# Substitutions in a minibinder against a Campylobacterales nuclease-like protein

Target, a micrococcal nuclease (thermonuclease)-like protein from Campylobacterales: MNTKFLLSSLMLFSALWLHAEEISGKVIKVADGDTLTILTSSKEQVRIRLASIDAPEKSQDFGNVSKKSLNSMCYGTNANVVVQDTDRYGRKVGVVYCNGIEVNLEQVERGLAWVYIKYAKEQKYFDAESRAKNKKIGIWSMNNLTPAWEFRKSHQE

Starting binder: MKRSEKKEFKEELMYYAAILYHLENRIKNPGLSPEQLEFFKKELKKMSKEFEELQKEFEEKFGKQ

This is the structural model for those sequences.
Amino acid sequence: MNTKFLLSSLMLFSALWLHAEEISGKVIKVADGDTLTILTSSKEQVRIRLASIDAPEKSQDFGNVSKKSLNSMCYGTNANVVVQDTDRYGRKVGVVYCNGIEVNLEQVERGLAWVYIKYAKEQKYFDAESRAKNKKIGIWSMNNLTPAWEFRKSHQE
Amino acid sequence: MKRSEKKEFKEELMYYAAILYHLENRIKNPGLSPEQLEFFKKELKKMSKEFEELQKEFEEKFGKQ
């Protein structure tokens, strides 16, 4: 004879696994091509580092253009941020959407940021970088291109 | 010094021309949502105006060359 068991609360497990940290707010500042600040509905200012990419430094070739590009897409908009981490400077590291545009990826498409191989896991980033290289757009239009991380090393003084 | 500044200005002007071309091609992409299309059209218009202002600034600093 088979005994019946009451099906109990096993269905709750999946709902708890998918709460990625998401924040949103108005973009009130763009500091450079991979860094911005949002003002949340609770009036908190949150500094955001765009995940997976490295933009030219402000004093580097294309640095001002990279900043202007991100500013054009994001400044004054309500951005959505999927947070991946918090760095040692207190910035949220995340994927940023301005008006539904994933701007991390768009900066790479425009040749205004390198893919940060150590952190980038998605093929779309590498594909976007290959497209920008093939089009010779932005940083890829130069023969003597210095990656941002090498530029930082040579200009630490 | 003035030559290095002029070179950097020319490079920025060349990039603006390239990004405007990129944005023009982005808006032709049939895969864009209506909201994405409107976004890129607005950006194209804004960056076209910025390019015009940069061209005028270049002419003021370095003459019509």

All structures here, and every gain or loss in binding, were computed rather than measured.

## 1. Glu12Arg and Phe39Asp

This pair was predicted to weaken binding, and the starting design remained the parent. On the binder's first helix, Glu12 had formed a salt bridge with target Lys68; on its second, Phe39 had rested against target Met73, Asn99 and Ile101. The mutant could not be placed reliably, but arginine would probably repel Lys68, and aspartate would bring charge to a largely nonpolar patch.

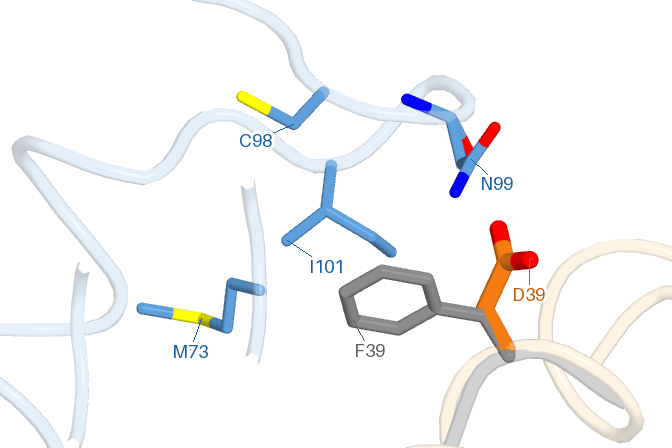
Phe39Asp overlaid on the parent's pose near Met73, Asn99 and Ile101, with the old side chain gray, the new one orange and target residues blue. Dashes in these pictures mark polar contacts in a single prediction; the text follows the consensus of the predictions, so the two can differ.

## 2. Tyr15Trp and Gln36Val

Together these were predicted to strengthen binding, and the mutant became the parent. In the first helix, Tyr15 had touched target Phe62, Val65, Leu112 and Gly138. Tryptophan kept Val65 and Leu112, reached Ser69 and Arg110, and hydrogen-bonded to the Arg110 backbone, so its larger ring may fill this site better. Val36, in the second helix, added target Gly100 to an existing Ile101 contact, and binder Lys7 gained a salt bridge with target Asp61. Neither substitution could be credited alone.

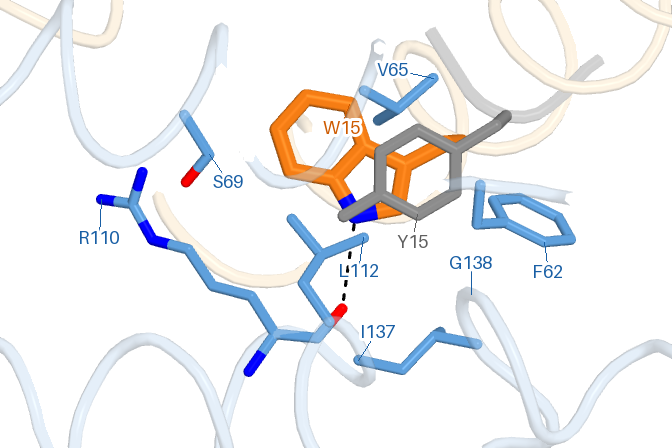
Tyr15Trp among target Phe62, Val65, Ser69, Arg110 and Leu112.

## 3. Lys7Glu, Glu8Lys, Glu35Gln and Glu43Arg

Binding was predicted to weaken sharply, and the parent was kept. Binder Lys7 had paired with target Asp61, while Glu43, on the second helix, had paired with target Arg110 and hydrogen-bonded to Ser72. No dependable pose emerged, but reversing both charges plausibly turned attraction into repulsion. Binder Glu8 and Glu35 had only grazed target Asn64 and Asn99, respectively.

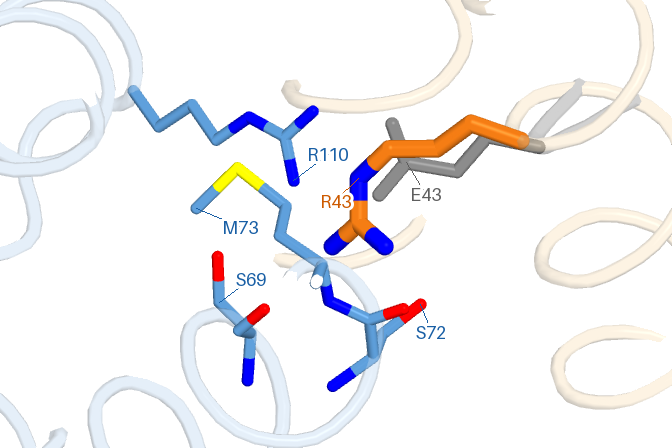
Glu43Arg overlaid on the parent's pose beside target Ser72 and Arg110.

## 4. Phe39Val and Glu43Gln

These second-helix substitutions were predicted to weaken binding and were dropped. The mutant's placement was uncertain, leaving only chemical inference. Valine would cover less of target Met73 and Ile101 than a phenyl ring, and glutamine, though able to hydrogen-bond, cannot form a salt bridge with target Arg110.

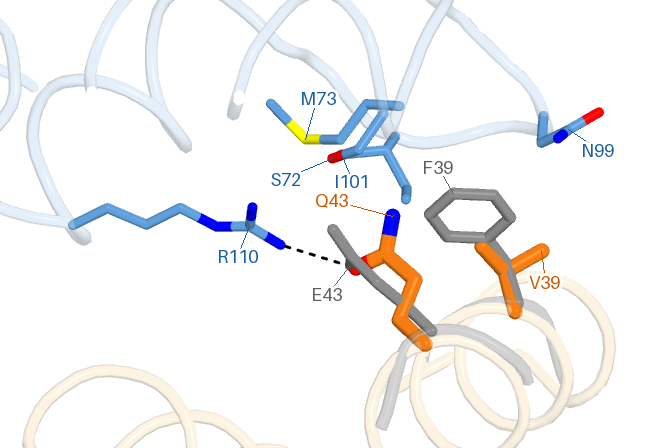
Phe39Val and Glu43Gln with target Ser72, Met73, Ile101 and Arg110.

## 5. Trp15Val

On its own, Trp15Val was predicted to weaken binding, so tryptophan stayed. Valine touched only target Val65, giving up Ser69, Leu112 and Arg110, including the backbone hydrogen bond. The binder shifted, and its Lys7 separated from target Asp61. New contacts from binder Tyr16 and His22 apparently did not compensate, suggesting that the large ring helped seat the first helix.

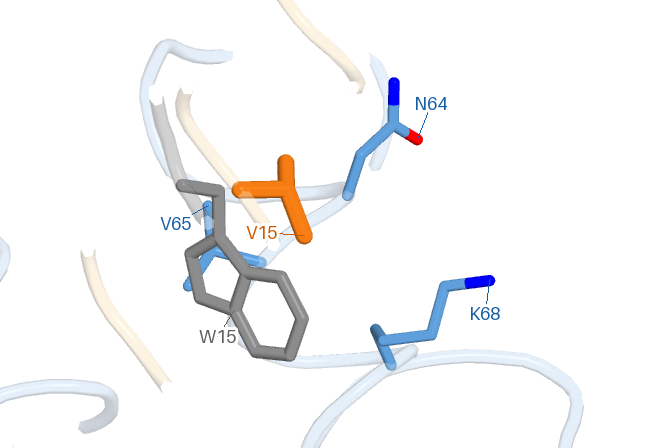
Trp15Val near target Asn64, Val65 and Lys68, with the parent overlaid on the new pose.

## 6. Arg26His and Lys46Leu

Weaker binding was predicted for this pair, which was set aside. Binder Arg26, in the first helix, had formed a salt bridge with Glu106 on a target helix. Histidine, shorter and mostly uncharged, made no lasting contact. Leu46, in the second helix, lost only a faint contact with target Ser72, so the missing salt bridge seemed the likelier cause.

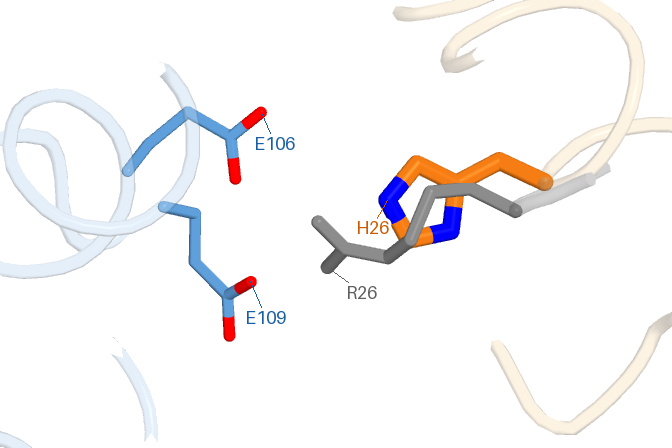
Arg26His opposite target Glu106 and Glu109.

## 7. Trp15Val, Val36Gln, Glu43Leu and Lys46Leu

This combination was predicted to weaken binding severely and was discarded. No trustworthy complex was obtained. The mutant again lacked the binder's tryptophan, and Leu43 could replace neither the salt bridge to target Arg110 nor the hydrogen bond to Ser72. Any effects at binder position 36, previously against target Gly100 and Ile101, or at the peripheral position 46 could not be separated.

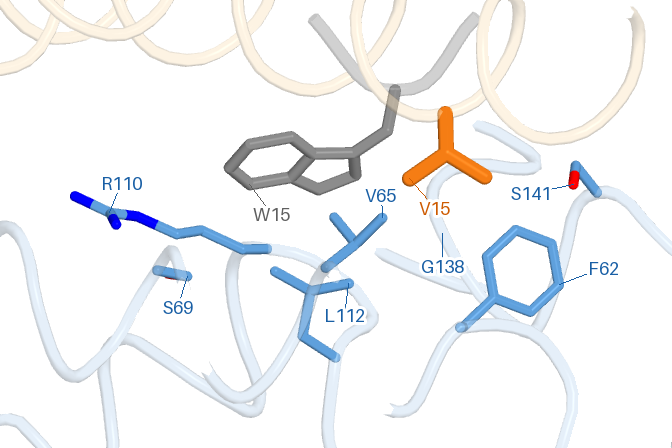
Trp15Val with target Val65, Ser69, Arg110 and Leu112.

## 8. Trp15Glu and Ile19Tyr

These first-helix substitutions were predicted to weaken binding greatly, leaving the parent unchanged. The pose was unresolved. Glutamate would put a charge against target Val65 and Leu112, where the tryptophan had lain, and tyrosine might crowd the space where binder Ile19 had met target Arg110.

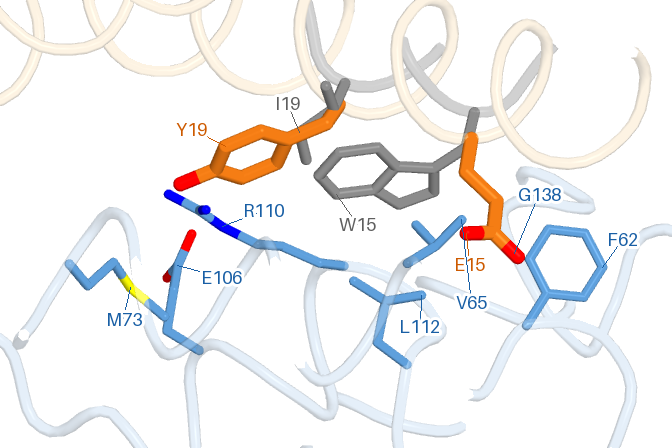
Trp15Glu and Ile19Tyr overlaid on the parent's pose near target Val65, Arg110 and Leu112.

## 9. Leu23Asp and Glu35Gln

The pair was predicted to strengthen binding and was carried forward. The substituted residues' contacts did not explain why. In the first helix, Leu23 had brushed target Arg110, whereas Asp23 sat near the like-charged Glu106. Gln35, like the glutamate before it, only skimmed target Asn99. The benefit may have been indirect, since binder His22 gained a hydrogen bond to target Glu109 and contact with Lys135.

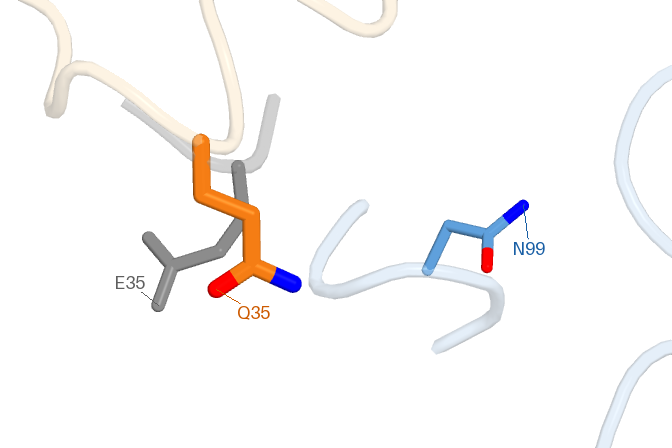
Glu35Gln beside target Asn99.

## 10. Val36Ala and Lys46Met

The parent was retained, as these second-helix substitutions were predicted to weaken binding. Val36 had leaned on Ile101 in a target loop, which the smaller alanine scarcely reached. Lys46 had by now formed a hydrogen bond to target Ser72, which methionine did not keep. Binder His22 also lost its hydrogen bond to target Glu109, and any of these losses could have contributed.

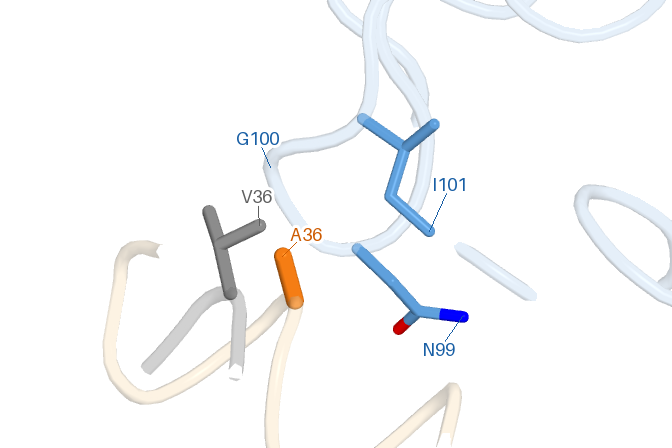
Val36Ala near target Asn99, Gly100 and Ile101.

## 11. Glu11Ile

This single substitution was predicted to strengthen binding, giving a new parent. Glu11, in the first helix, had lain against target loop residues Asp61 and Phe62, hydrogen-bonding to the Phe62 backbone but placing two negative charges close together. Isoleucine still touched both residues, and binder Glu8 gained a hydrogen bond to target Asn64. Relieving the repulsion and offering Phe62 a nonpolar neighbor probably outweighed the lost backbone bond.

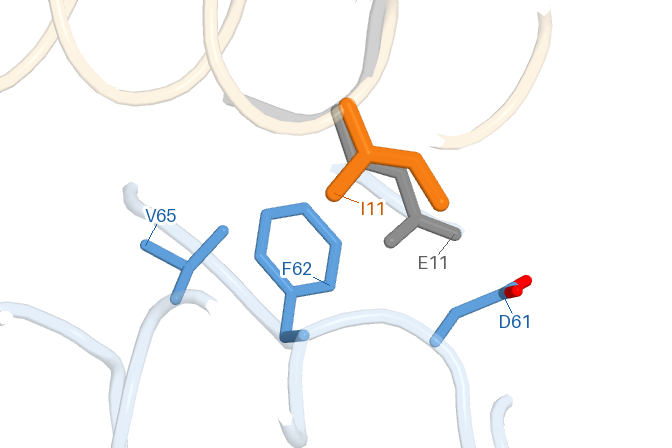
Glu11Ile with target Asp61, Phe62 and Val65.

## 12. Ala18Met and Arg26Tyr

Binding was predicted to weaken markedly, and neither first-helix substitution was kept. The mutant had no reliable placement. Binder Ala18 had sat against target Ile137, perhaps leaving too little room for methionine. Tyr26 would remove the parent's like-charge encounter with target Arg110, but also its salt bridge with Glu106.

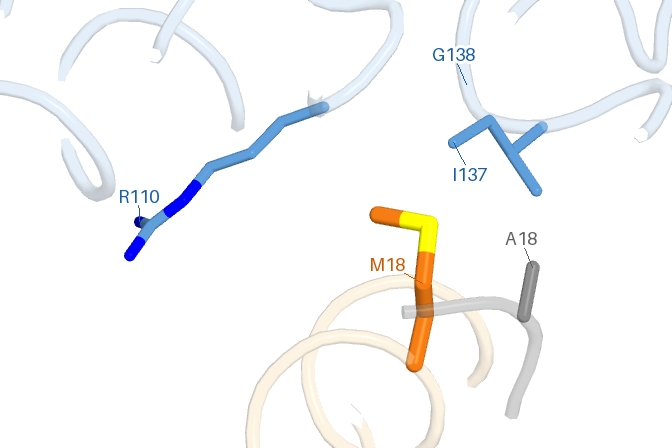
Ala18Met near target Arg110, Ile137 and Gly138.

## 13. Val36Gln and Phe40Tyr

This second-helix pair was predicted to strengthen binding and became the parent. Val36, by then only brushing target Ile101, gave way to the original glutamine, which hydrogen-bonded to the Gly100 backbone. Tyr40 kept the phenylalanine's contact with target Glu106, added a hydrogen bond to it and touched Ile101. Binder His22 switched its hydrogen bond from target Glu109 to Glu106, while Trp15 lost its hold on Arg110. Both new side chains seemed suited to a surface mixing nonpolar atoms with hydrogen-bond acceptors.

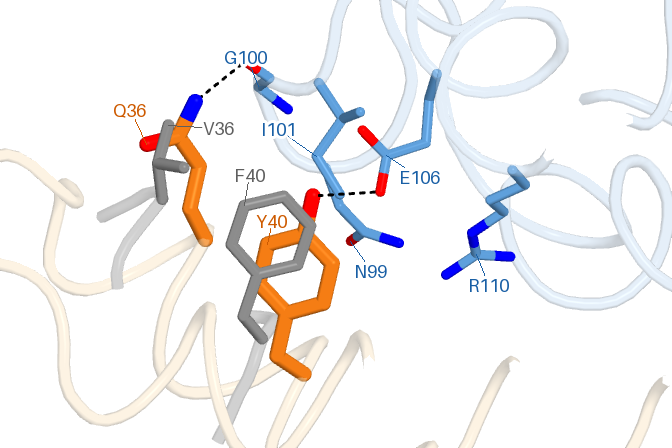
Phe40Tyr and Val36Gln with target Gly100, Ile101 and Glu106.

## 14. Glu12Ser and Glu43Lys

The mutant was predicted to weaken binding substantially and was not adopted. Binder Ser12 lost the salt bridge to target Lys68 and hardly reached Val65. Binder Lys43 still hydrogen-bonded to target Ser72 but no longer paired with Arg110. With that hydrogen bond preserved, the loss of complementary charges on both helices was the likeliest explanation.

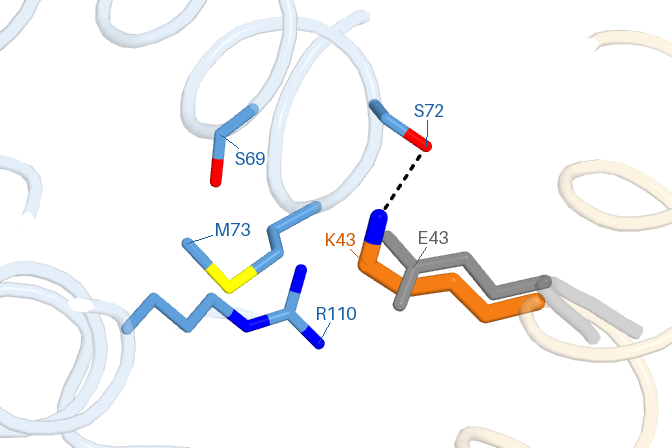
Glu43Lys beside target Ser72 and Arg110.

## 15. Met14Ile, Arg26Lys, Leu54Thr and Gln55Lys

Stronger binding was predicted, and all four substitutions entered the parent. Binder Lys26 kept the salt bridge to target Glu106 and added one to Glu109, a plausible but unisolated source of the gain. Ile14, in the first helix, grazed target Phe62 and Ser141 as methionine had. Positions 54 and 55, in the second helix, had no persistent target contact before or after.

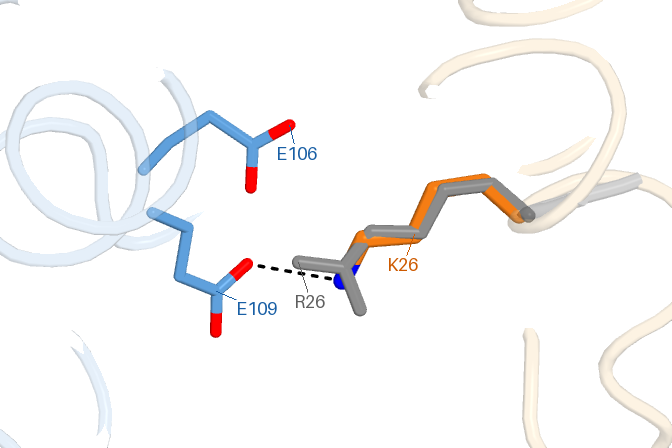
Arg26Lys opposite target Glu106 and Glu109.

## 16. Trp15Val and Lys42Ala

These substitutions were predicted to weaken binding, and the parent stood. Binder Val15 kept target Val65 and Leu112 and reached Phe62, but lost Lys68 and Ser69. Binder Lys26 also lost its salt bridge with target Glu106. Position 42, in the second helix, made no sustained contact in either form, so the smaller residue at 15 was probably responsible, as in mutant 5.

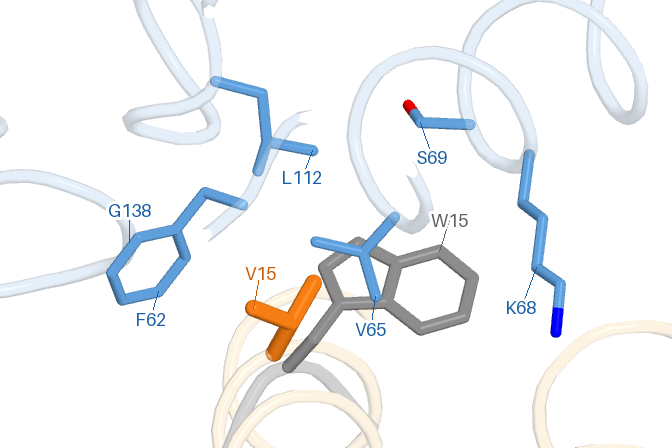
Trp15Val among target Phe62, Val65, Lys68, Ser69 and Leu112.

## The final design and the target's preferences

Mutant 15 was the best design, with a confidently modelled interface and far stronger predicted binding than the start.

Final binder: MKRSEKKEFKIELIWYAAILYHDENKIKNPGLSPQQLEFYKKELKKMSKEFEETKKEFEEKFGKQ

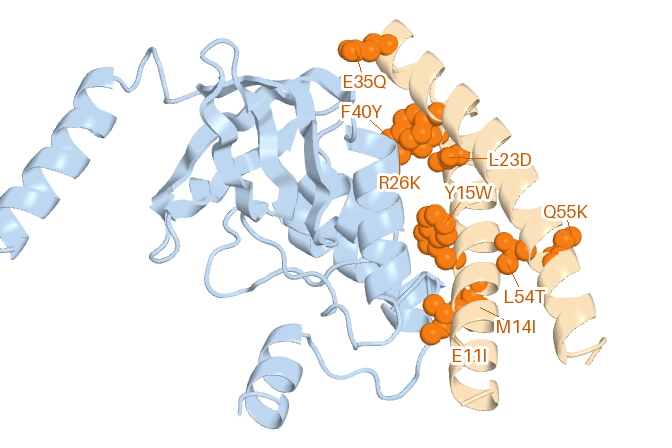
The final complex, with the target pale blue, the binder pale orange and side chains differing from the start as orange spheres.

On the binder's first helix, the predictions favored a large aromatic residue at 15 against target Val65, Ser69 and Leu112, and a nonpolar residue at 11 beside Asp61 and Phe62. These were the only positions tested singly. On the second helix, they favored Phe39 over target Met73 and Ile101, Tyr40 hydrogen-bonding to Glu106, and Gln36 reaching the Gly100 backbone.

The favored designs also matched the target's charges. Binder Lys7 faced Asp61, Glu12 faced Lys68, and Lys26 faced Glu106 and Glu109. Binder Glu43 paired with Arg110, as did Asp23 in the final model, while Ile19 and His22 lay against that same arginine.

The predictions argued against shrinking binder residues 15 or 39, acidic residues at 11, 15 or 39, and removing or reversing the charges at 7, 12, 26 or 43. Extra bulk at 18 or 19 also appeared only in mutants predicted to bind far more weakly. Most of these cautions rested on combined substitutions, so they were less certain for any one position.